Mutating a nanobody against an actinomycete NAD(P)H-dependent FMN reductase

Target sequence: MDDWPRMAIIVDGPDPAGRAVADWLADLACHRHGIEADLLDLGAAGLPEVADRHVPTPPAVRDLAPWLAVAAGFVVVVPPRSPASLENAVVWWGPGWRGKPVAFASPAPNPDRLPALRRLRDLFTAAHAVLVDEVVGFRDPRREERAARVLDELAALATGSSTQQRKE

Starting nanobody: QVQLVESGGGLVQAGGSLRLSCAASGSVSRIIVMGWYRQAPGKERELVAAIFSGSGRTYYADSVKGRFTISRDNAKNTVYLQMNSLKPEDTAVYYCAALLYGSALLYWGQGTQVTVSS

A model of the two together, with the target as the first chain:
């Protein structure tokens, strides 16, 4: 049996451009790296719009958490505006992100300058995730080249992350 | 868009075995992972085992590793949970669940009771 890393591609809500980026990345990951990439739309999960660590964990968060825990790595699709559901997911699953490799993609033209990306990077860093610095801009004429580099780094970190989890 | 039907639950003595089945119908080609959750009275639901479509990679909760085996018959769209060396703490309602590509909403079966007597 092959022991391929499982990757999750996370989108949030009704943004068709974000879903197009996610579908494109899933196809590339499968064909280029032999990685089965799962698309998860956190907007469809009905997560609370307000994340407060002092309230009880909602059932939807609890039931989905094990699926996120078994993923070896993540690509997060960042919308142009702040995605409440996505930021809430990072807060709710806080310890679950520790040591997990996370990369970013966006349909926006200049994703490196998005306030939403900066906020998500801060949240994932606080959760002790391992961030891939290069972001994949879907409108970038060289998007396939950038995506290939990002997916290569993500897959390498996911393999190392799985090894570290086993040693812990 | 999917329906999940569990079977195989029942009463068994400690140390015994049971095999649960979950047949999926509907939009089965979109299923990315199927698994089994269990819920004991007064406890939160927990993931017990899962099997991913395509790769066939499996996951097991630490409490069941070495005792439970999940498997899939792709021709029948059916997932099985072979439960060996059963303990009273395995007593719970077992739910089949599926996650579909493009969704974070789990689909659930009706549940099947497993009771392990000491």
């Amino acid at each position: 049996m092959d022991d391929w890393p499982r990757m999750a591609i996370i989108v949030d809500g009704p943004d068709p451009a974000g879903r197009a980026v996610a579908d494109w990345l899933a196809d590339l990951a499968c064909h280029r790296h032999g990685i089965e990439a799962d698309l998860l739309d956190l907007g469809a999960a009905g997560l609370p719009e307000v994340a407060d660590r002092h309230v009880p964990t909602p059932p939807a968060v609890r039931d989905l958490a094990p699926w996120l825990a078994v993923a070896a790595g993540f690509v997060v699709v960042v919308p142009p505006r702040s995605p409440a559901s996505l930021e809430n997911a990072v807060v709710w699953w806080g310890p679950g992100w520790r040591g997990k490799p996370v990369a970013f993609a966006s349909p926006a033209p200049n994703p490196d300058r998005l306030p939403a990306l900066r906020r998500l990077r801060d949240l994932f860093t606080a959760a002790h995730a391992v961030l891939v610095d290069e972001v994949v801009g879907f409108r970038d004429p060289r998007r396939e080249e950038r995506a290939a580099r990002v997916l290569d780094e993500l897959a390498a970190l996911a393999t190392g992350s799985s090894t570290q989890q086993r040693k812990e | 868009q999917v329906q999940l039907v569990e079977s195989g639950g029942g009463l068994v003595q400690a140390g015994g075995s049971l095999r649960l089945s979950c047949a999926a119908s509907g939009s089965v080609s979109r299923i990315i992972v199927m698994g089994w959750y269990r819920q004991a009275p007064g406890k939160e639901r927990e993931l017990v085992a899962a099997i991913f479509s395509g790769s066939g990679r499996t996951y097991y909760a630490d409490s069941v590793k070495g005792r439970f085996t999940i498997s899939r018959d792709n021709a029948k769209n059916t997932v099985y949970l072979q439960m060996n060396s059963l303990k009273p703490e395995d007593t719970a309602v077992y739910y089949c669940a599926a996650l579909l590509y493009g969704s974070a909403l789990l689909y659930w079966g009706q549940g099947t009771q497993v009771t392990v007597s000491s």

The site on the reductase combined a helical surface around D63, W67 and V70 with strand residues R6 and E36 to L40. The nanobody's framework and CDRs gathered around target W67, while CDR3 reached across to target L39 and L42. Both chains are numbered sequentially, with no antibody numbering scheme. All structures and binding effects here were inferred by computation, and none was measured.

The first candidate was V33S in CDR1, where the valine rested against target W67. It ranked better and became the running best. Serine kept that contact, while binder G54 gained a backbone hydrogen bond to target E36 and binder L105 reached target A45, although binder R45 lost its salt bridge to target D63. The smaller side chain may have let the loops settle differently.

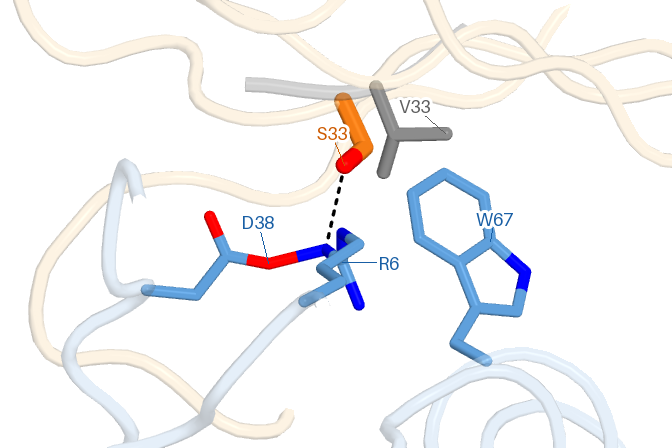
V33S beside target R6, D38 and W67, with the old side chain gray, the new one orange and target residues blue. Only one of the repeated predictions is pictured each time, with dashes for its possible hydrogen bonds; the text goes by what most predictions agree on, which may be fewer bonds.

Next came A104W in CDR3, replacing an alanine that touched target L42. Computed binding went down. The tryptophan spread over target L40, D41, L42, A45, L64 and W93, but binder L105 came off target A45. The added bulk perhaps disturbed the loop's fit more than the new packing could repay.

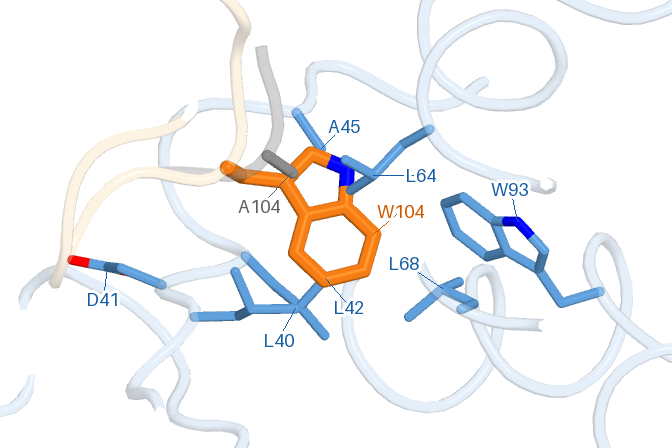
A104W among target L40, D41, L42, A45, L64 and W93.

R57E/G102Y changed a CDR2 arginine that only grazed target D2, D3 and W4, and a CDR3 glycine whose backbone hydrogen-bonded to that of target L39. The calculation favored the pair, and both mutations were carried forward. E57 formed a salt bridge with target R6. Y102 kept the backbone bond, lay against target V11, R19, A22 and L39, and hydrogen-bonded to target D23 and the R19 backbone. Either gain could have helped, and this candidate could not separate them.

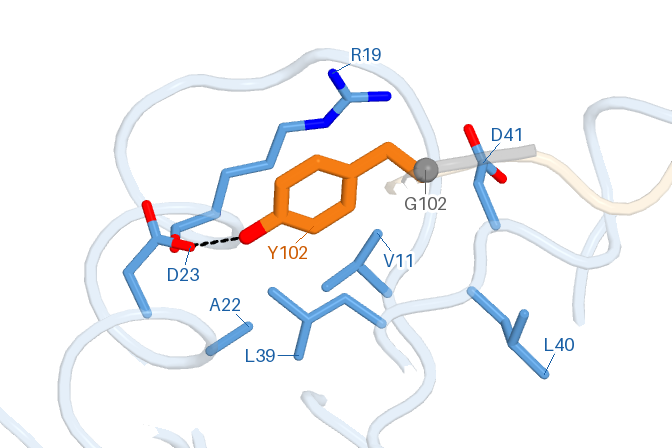
G102Y with target V11, R19, A22, D23 and L39.

Y102F/L106E removed the hydroxyl that tyrosine had offered to target R19 and D23, and replaced a CDR3 leucine lying on target D63 and W67. This ranked far worse, with no reliable bound structure to inspect. Lost hydrogen bonds and a new acid beside target D63 were both plausible causes.

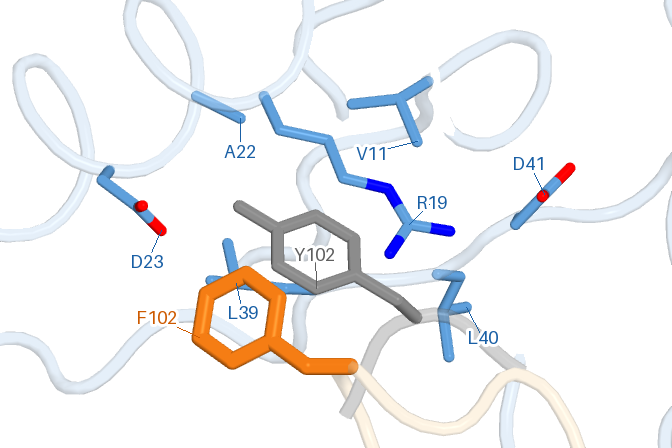
Y102F laid onto the running best's pose, near target R19, D23 and L39.

In CDR2, F52L replaced a ring that sat against target R6 and W67. The change was computed to be strongly unfavorable. Leucine touched target R6 and E36 but not W67, and binder Y37 lost its hydrogen bond to that tryptophan. A flat aromatic ring probably spanned the arginine and the indole better than a branched chain could.

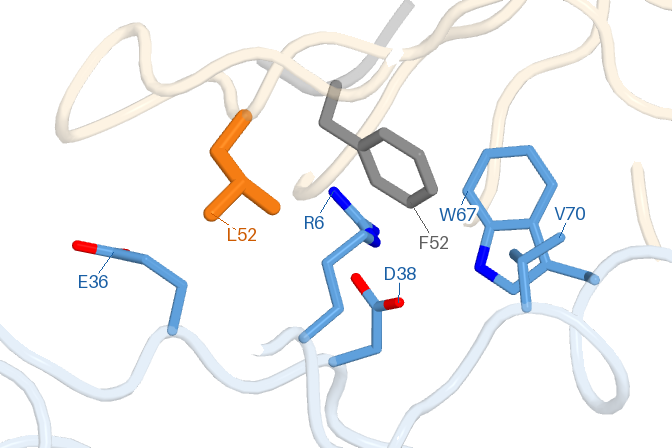
F52L with target R6, E36, W67 and V70.

L99A/Y102R altered two CDR3 residues: a leucine nestled against target L40, L64 and W67, and the tyrosine lying along target R19. Computed binding fell sharply, and the complex could not be modelled with confidence. Alanine may have left a hydrophobic gap, or arginine may have been repelled by target R19, but neither mutation could be blamed individually.

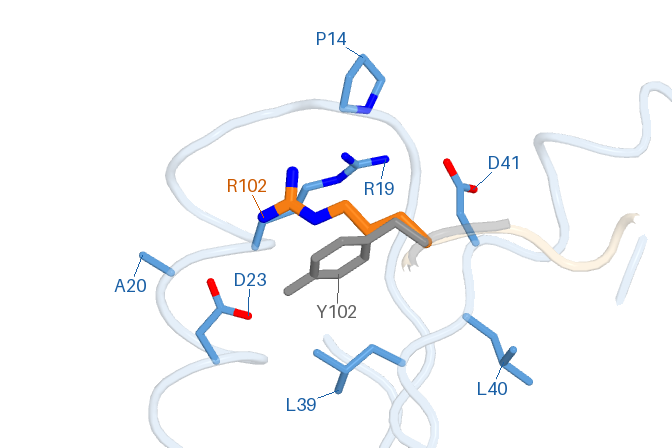
Y102R laid onto the running best's pose, near target R19, D23 and L39.

A104I put a branched side chain where alanine met target L42. It was strongly disfavored by the calculation. Isoleucine reached target L42, A45 and L64, but the salt bridges from binder R45 to target D63 and from binder E57 to target R6 disappeared. Losses so far away suggested that the extra volume had shifted the whole nanobody.

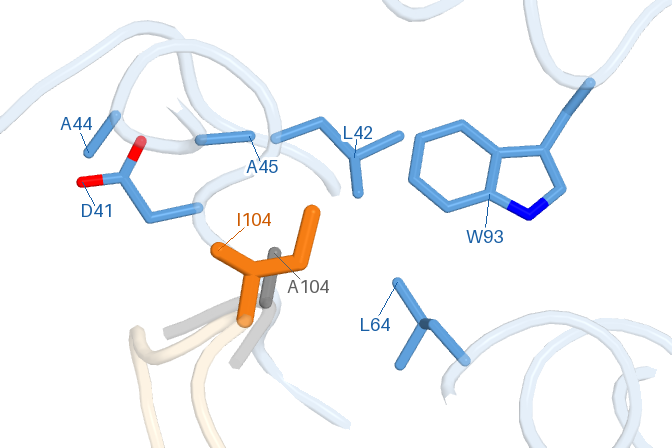
A104I beside target L42, A45 and L64.

Y102G restored the original glycine in place of the ring that touched target V11, R19, A22, D23 and L39, with E57 retained. The candidate ranked far worse. Only the backbone bond to target L39 survived at that position, and neighboring binder S103 lost its backbone bond to target D41. This isolated the tyrosine's contribution, which probably included steadying the loop.

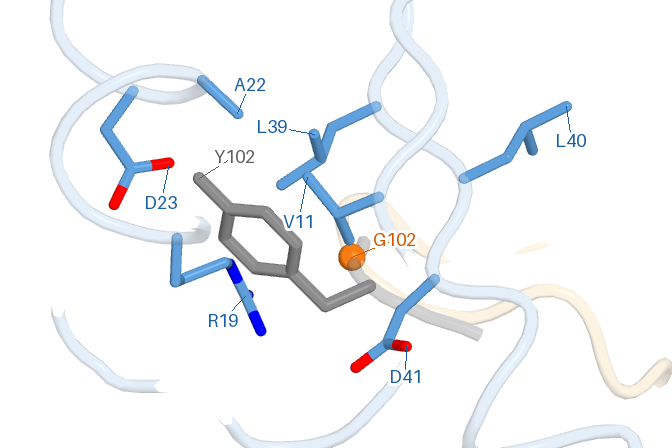
Y102G with target V11, R19, A22, D23, L39 and D41.

With A104L, the alanine against target L42 became a leucine. This was predicted to be very harmful and gave no dependable pose. There were no contacts to interpret, but the result agreed with tryptophan and isoleucine in suggesting that the position suited a small residue.

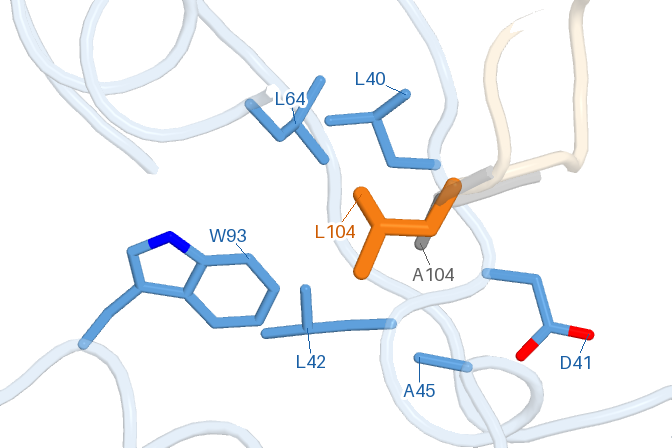
A104L near target L40, L42, A45 and L64.

F52M tried a flexible chain in place of the phenylalanine between target R6 and W67. Computed binding dropped a long way. Like leucine, methionine touched target R6 and E36 and missed W67, and binder S103 also lost its backbone bond to target D41. Hydrophobicity alone was apparently no substitute for the ring.

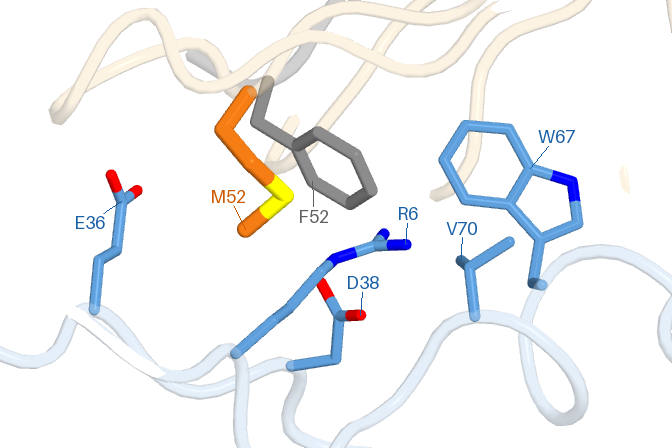
F52M with target R6, E36, W67 and V70.

In CDR1, I32Y enlarged a residue that leaned on target D38. It ranked worse. Tyrosine touched the same aspartate without adding a hydrogen bond, while binder L99 slipped off target L40. The ring may have nudged CDR3 while gaining nothing itself.

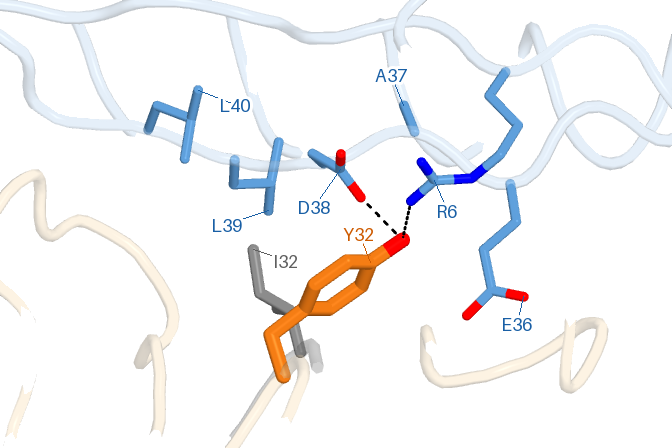
I32Y near target E36, D38 and L40.

Y102W exchanged the tyrosine, with its hydrogen bonds to target D23 and the R19 backbone, for a larger aromatic. The calculation disfavored it. Tryptophan preserved the packing on target V11, R19, A22 and L39 and the backbone bond to L39, but made neither side-chain hydrogen bond. Since the penalty was smaller than for glycine, both ring and hydroxyl probably contributed.

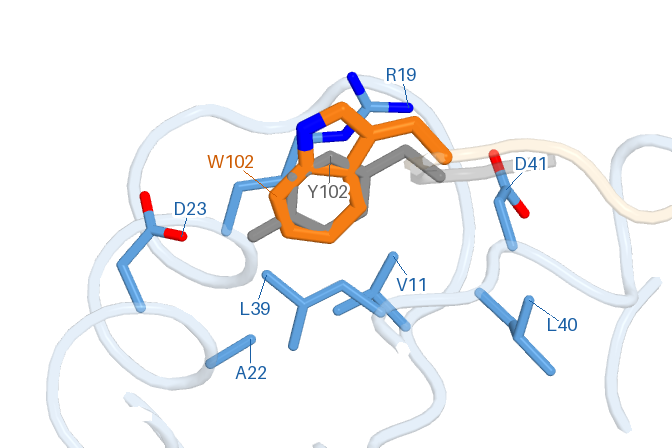
Y102W against target V11, R19, A22, D23 and L39.

E57P/L105Y replaced the glutamate paired with target R6 and a CDR3 leucine touching target A45. Together they were computed to be unfavorable. Proline only skimmed target W4 and R6, and tyrosine made little contact with target A44, A45 and A60. Binder R45 also lost its salt bridge to target D63. The missing charge pairs may have mattered, though the two mutations' effects could not be separated.

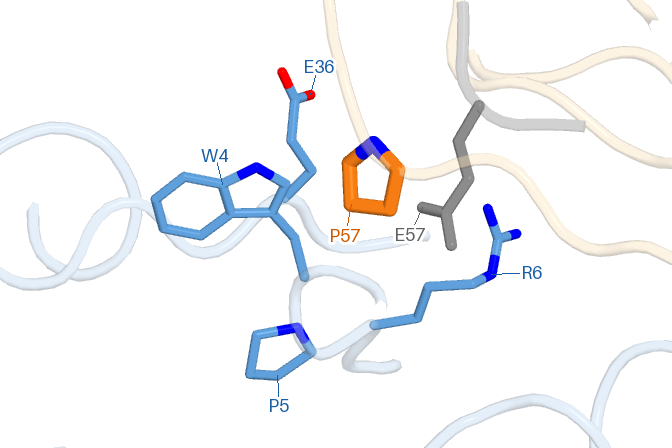
E57P near target W4, R6 and E36.

Y59M changed a CDR2 tyrosine that rested on target V70. It ranked far better and became the running best. Methionine kept V70 and also reached target W67, and binder R45 no longer sat close to the like charge of target R62. A flexible nonpolar chain probably fitted this hydrophobic helix face more closely than the rigid tyrosine had.

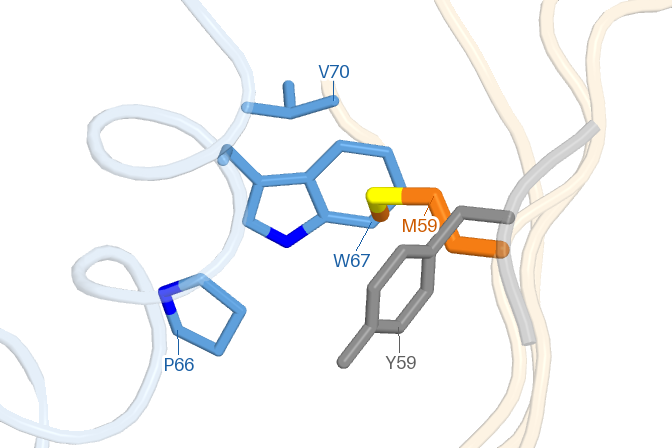
Y59M beside target P66, W67 and V70.

S33G/A50D changed two small residues, in CDR1 and CDR2, that both touched target W67. The pair was predicted to be harmless but no improvement, and was not kept. Glycine nearly lost contact with the tryptophan, aspartate stayed against it, and binder A104 picked up target A45. These positions seemed to have some latitude, unless opposing effects had cancelled.

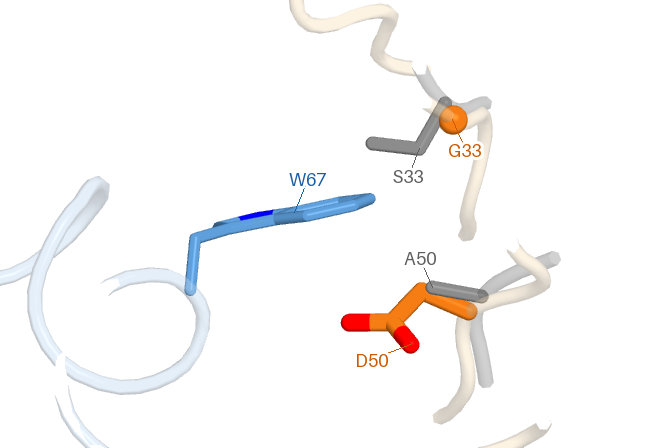
S33G/A50D around target W67.

Y102G was then tried with M59 in place, again removing the side chain that met target V11, R19, D23 and L39. Computed binding went down steeply. Glycine held only the backbone bond to target L39, and a new hydrogen bond from binder Y101 to target D23 did not compensate. The gain at position 59 had apparently not made the tyrosine dispensable.

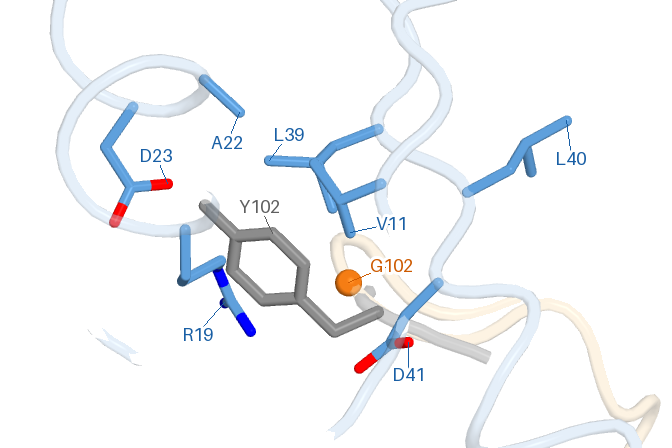
Y102G in the M59 background, with target V11, R19, D23 and L39.

Y102F/L106Y took away the hydroxyl bonded to target R19 and D23 and enlarged the leucine on target D63. The combination ranked far worse, and its placement on the target was uncertain. It resembled Y102F/L106E, but both pairs changed positions 102 and 106 together, so neither showed what losing the hydroxyl alone would cost.

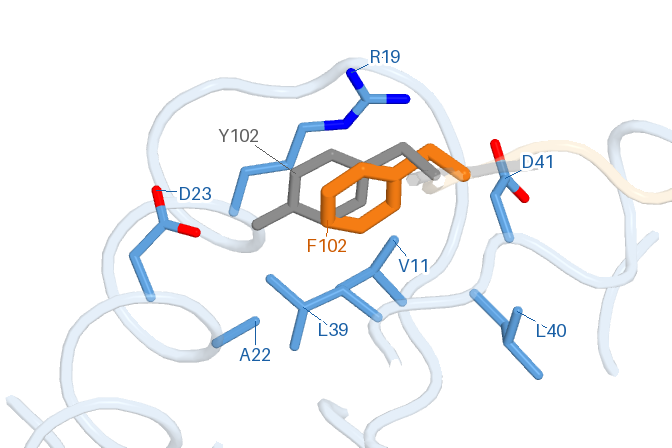
Y102F laid onto the pose of the M59 design, near target R19, D23 and L39.

S103L replaced the CDR3 serine whose backbone bonded to that of target D41. It was computed to be highly unfavorable. Leucine lost that bond and only brushed target L39, L40 and D41, while binder Y102 lost its bond to the target R19 backbone and binder L99 left target L64. The larger side chain probably pulled this stretch of loop out of position.

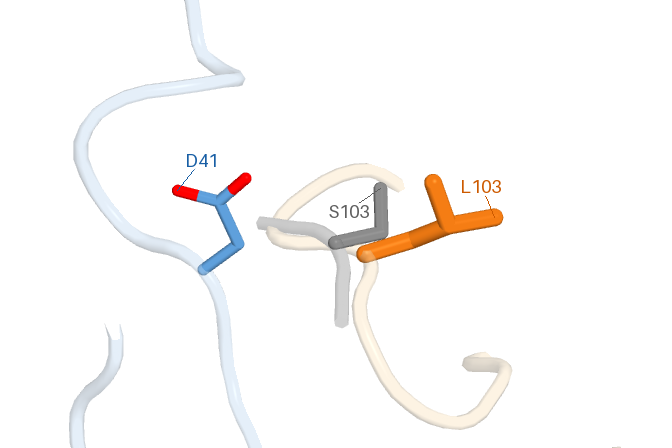
S103L next to target D41.

The best design overall was V33S/R57E/Y59M/G102Y, which ranked far better than the start and had a confidently modelled interface.

Its sequence: QVQLVESGGGLVQAGGSLRLSCAASGSVSRIISMGWYRQAPGKERELVAAIFSGSGETMYADSVKGRFTISRDNAKNTVYLQMNSLKPEDTAVYYCAALLYYSALLYWGQGTQVTVSS

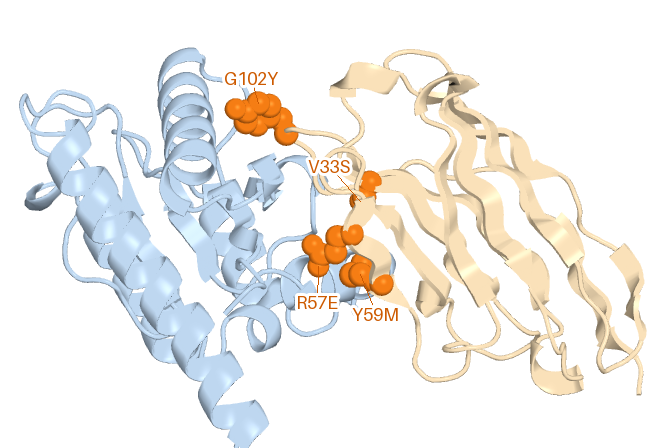
The whole final complex, with the target pale blue, the nanobody pale orange and the side chains that differ from the start as orange spheres.

For this target, the predictions favored a CDR3 held by backbone hydrogen bonds from binder 102 and 103 to target L39 and D41. Position 102 did best as tyrosine, packing against target V11, R19 and L39 while bonding to D23 and the R19 backbone. Its neighbors did best small, with serine at 103 and alanine at 104.

Around target W67 and V70, the calculations preferred phenylalanine at binder 52, methionine at 59 and serine over valine at 33. Binder L99 added hydrophobic packing there, though it was never changed alone. The modelled salt bridges from binder E57, E44 and R45 to target R6, R62 and D63, respectively, suited the site's charges, but their separate value was untested. The predictions argued against replacing Y102, losing the ring at 52, or adding bulk at 32, 103 or 104, even when the larger residue touched more of the target.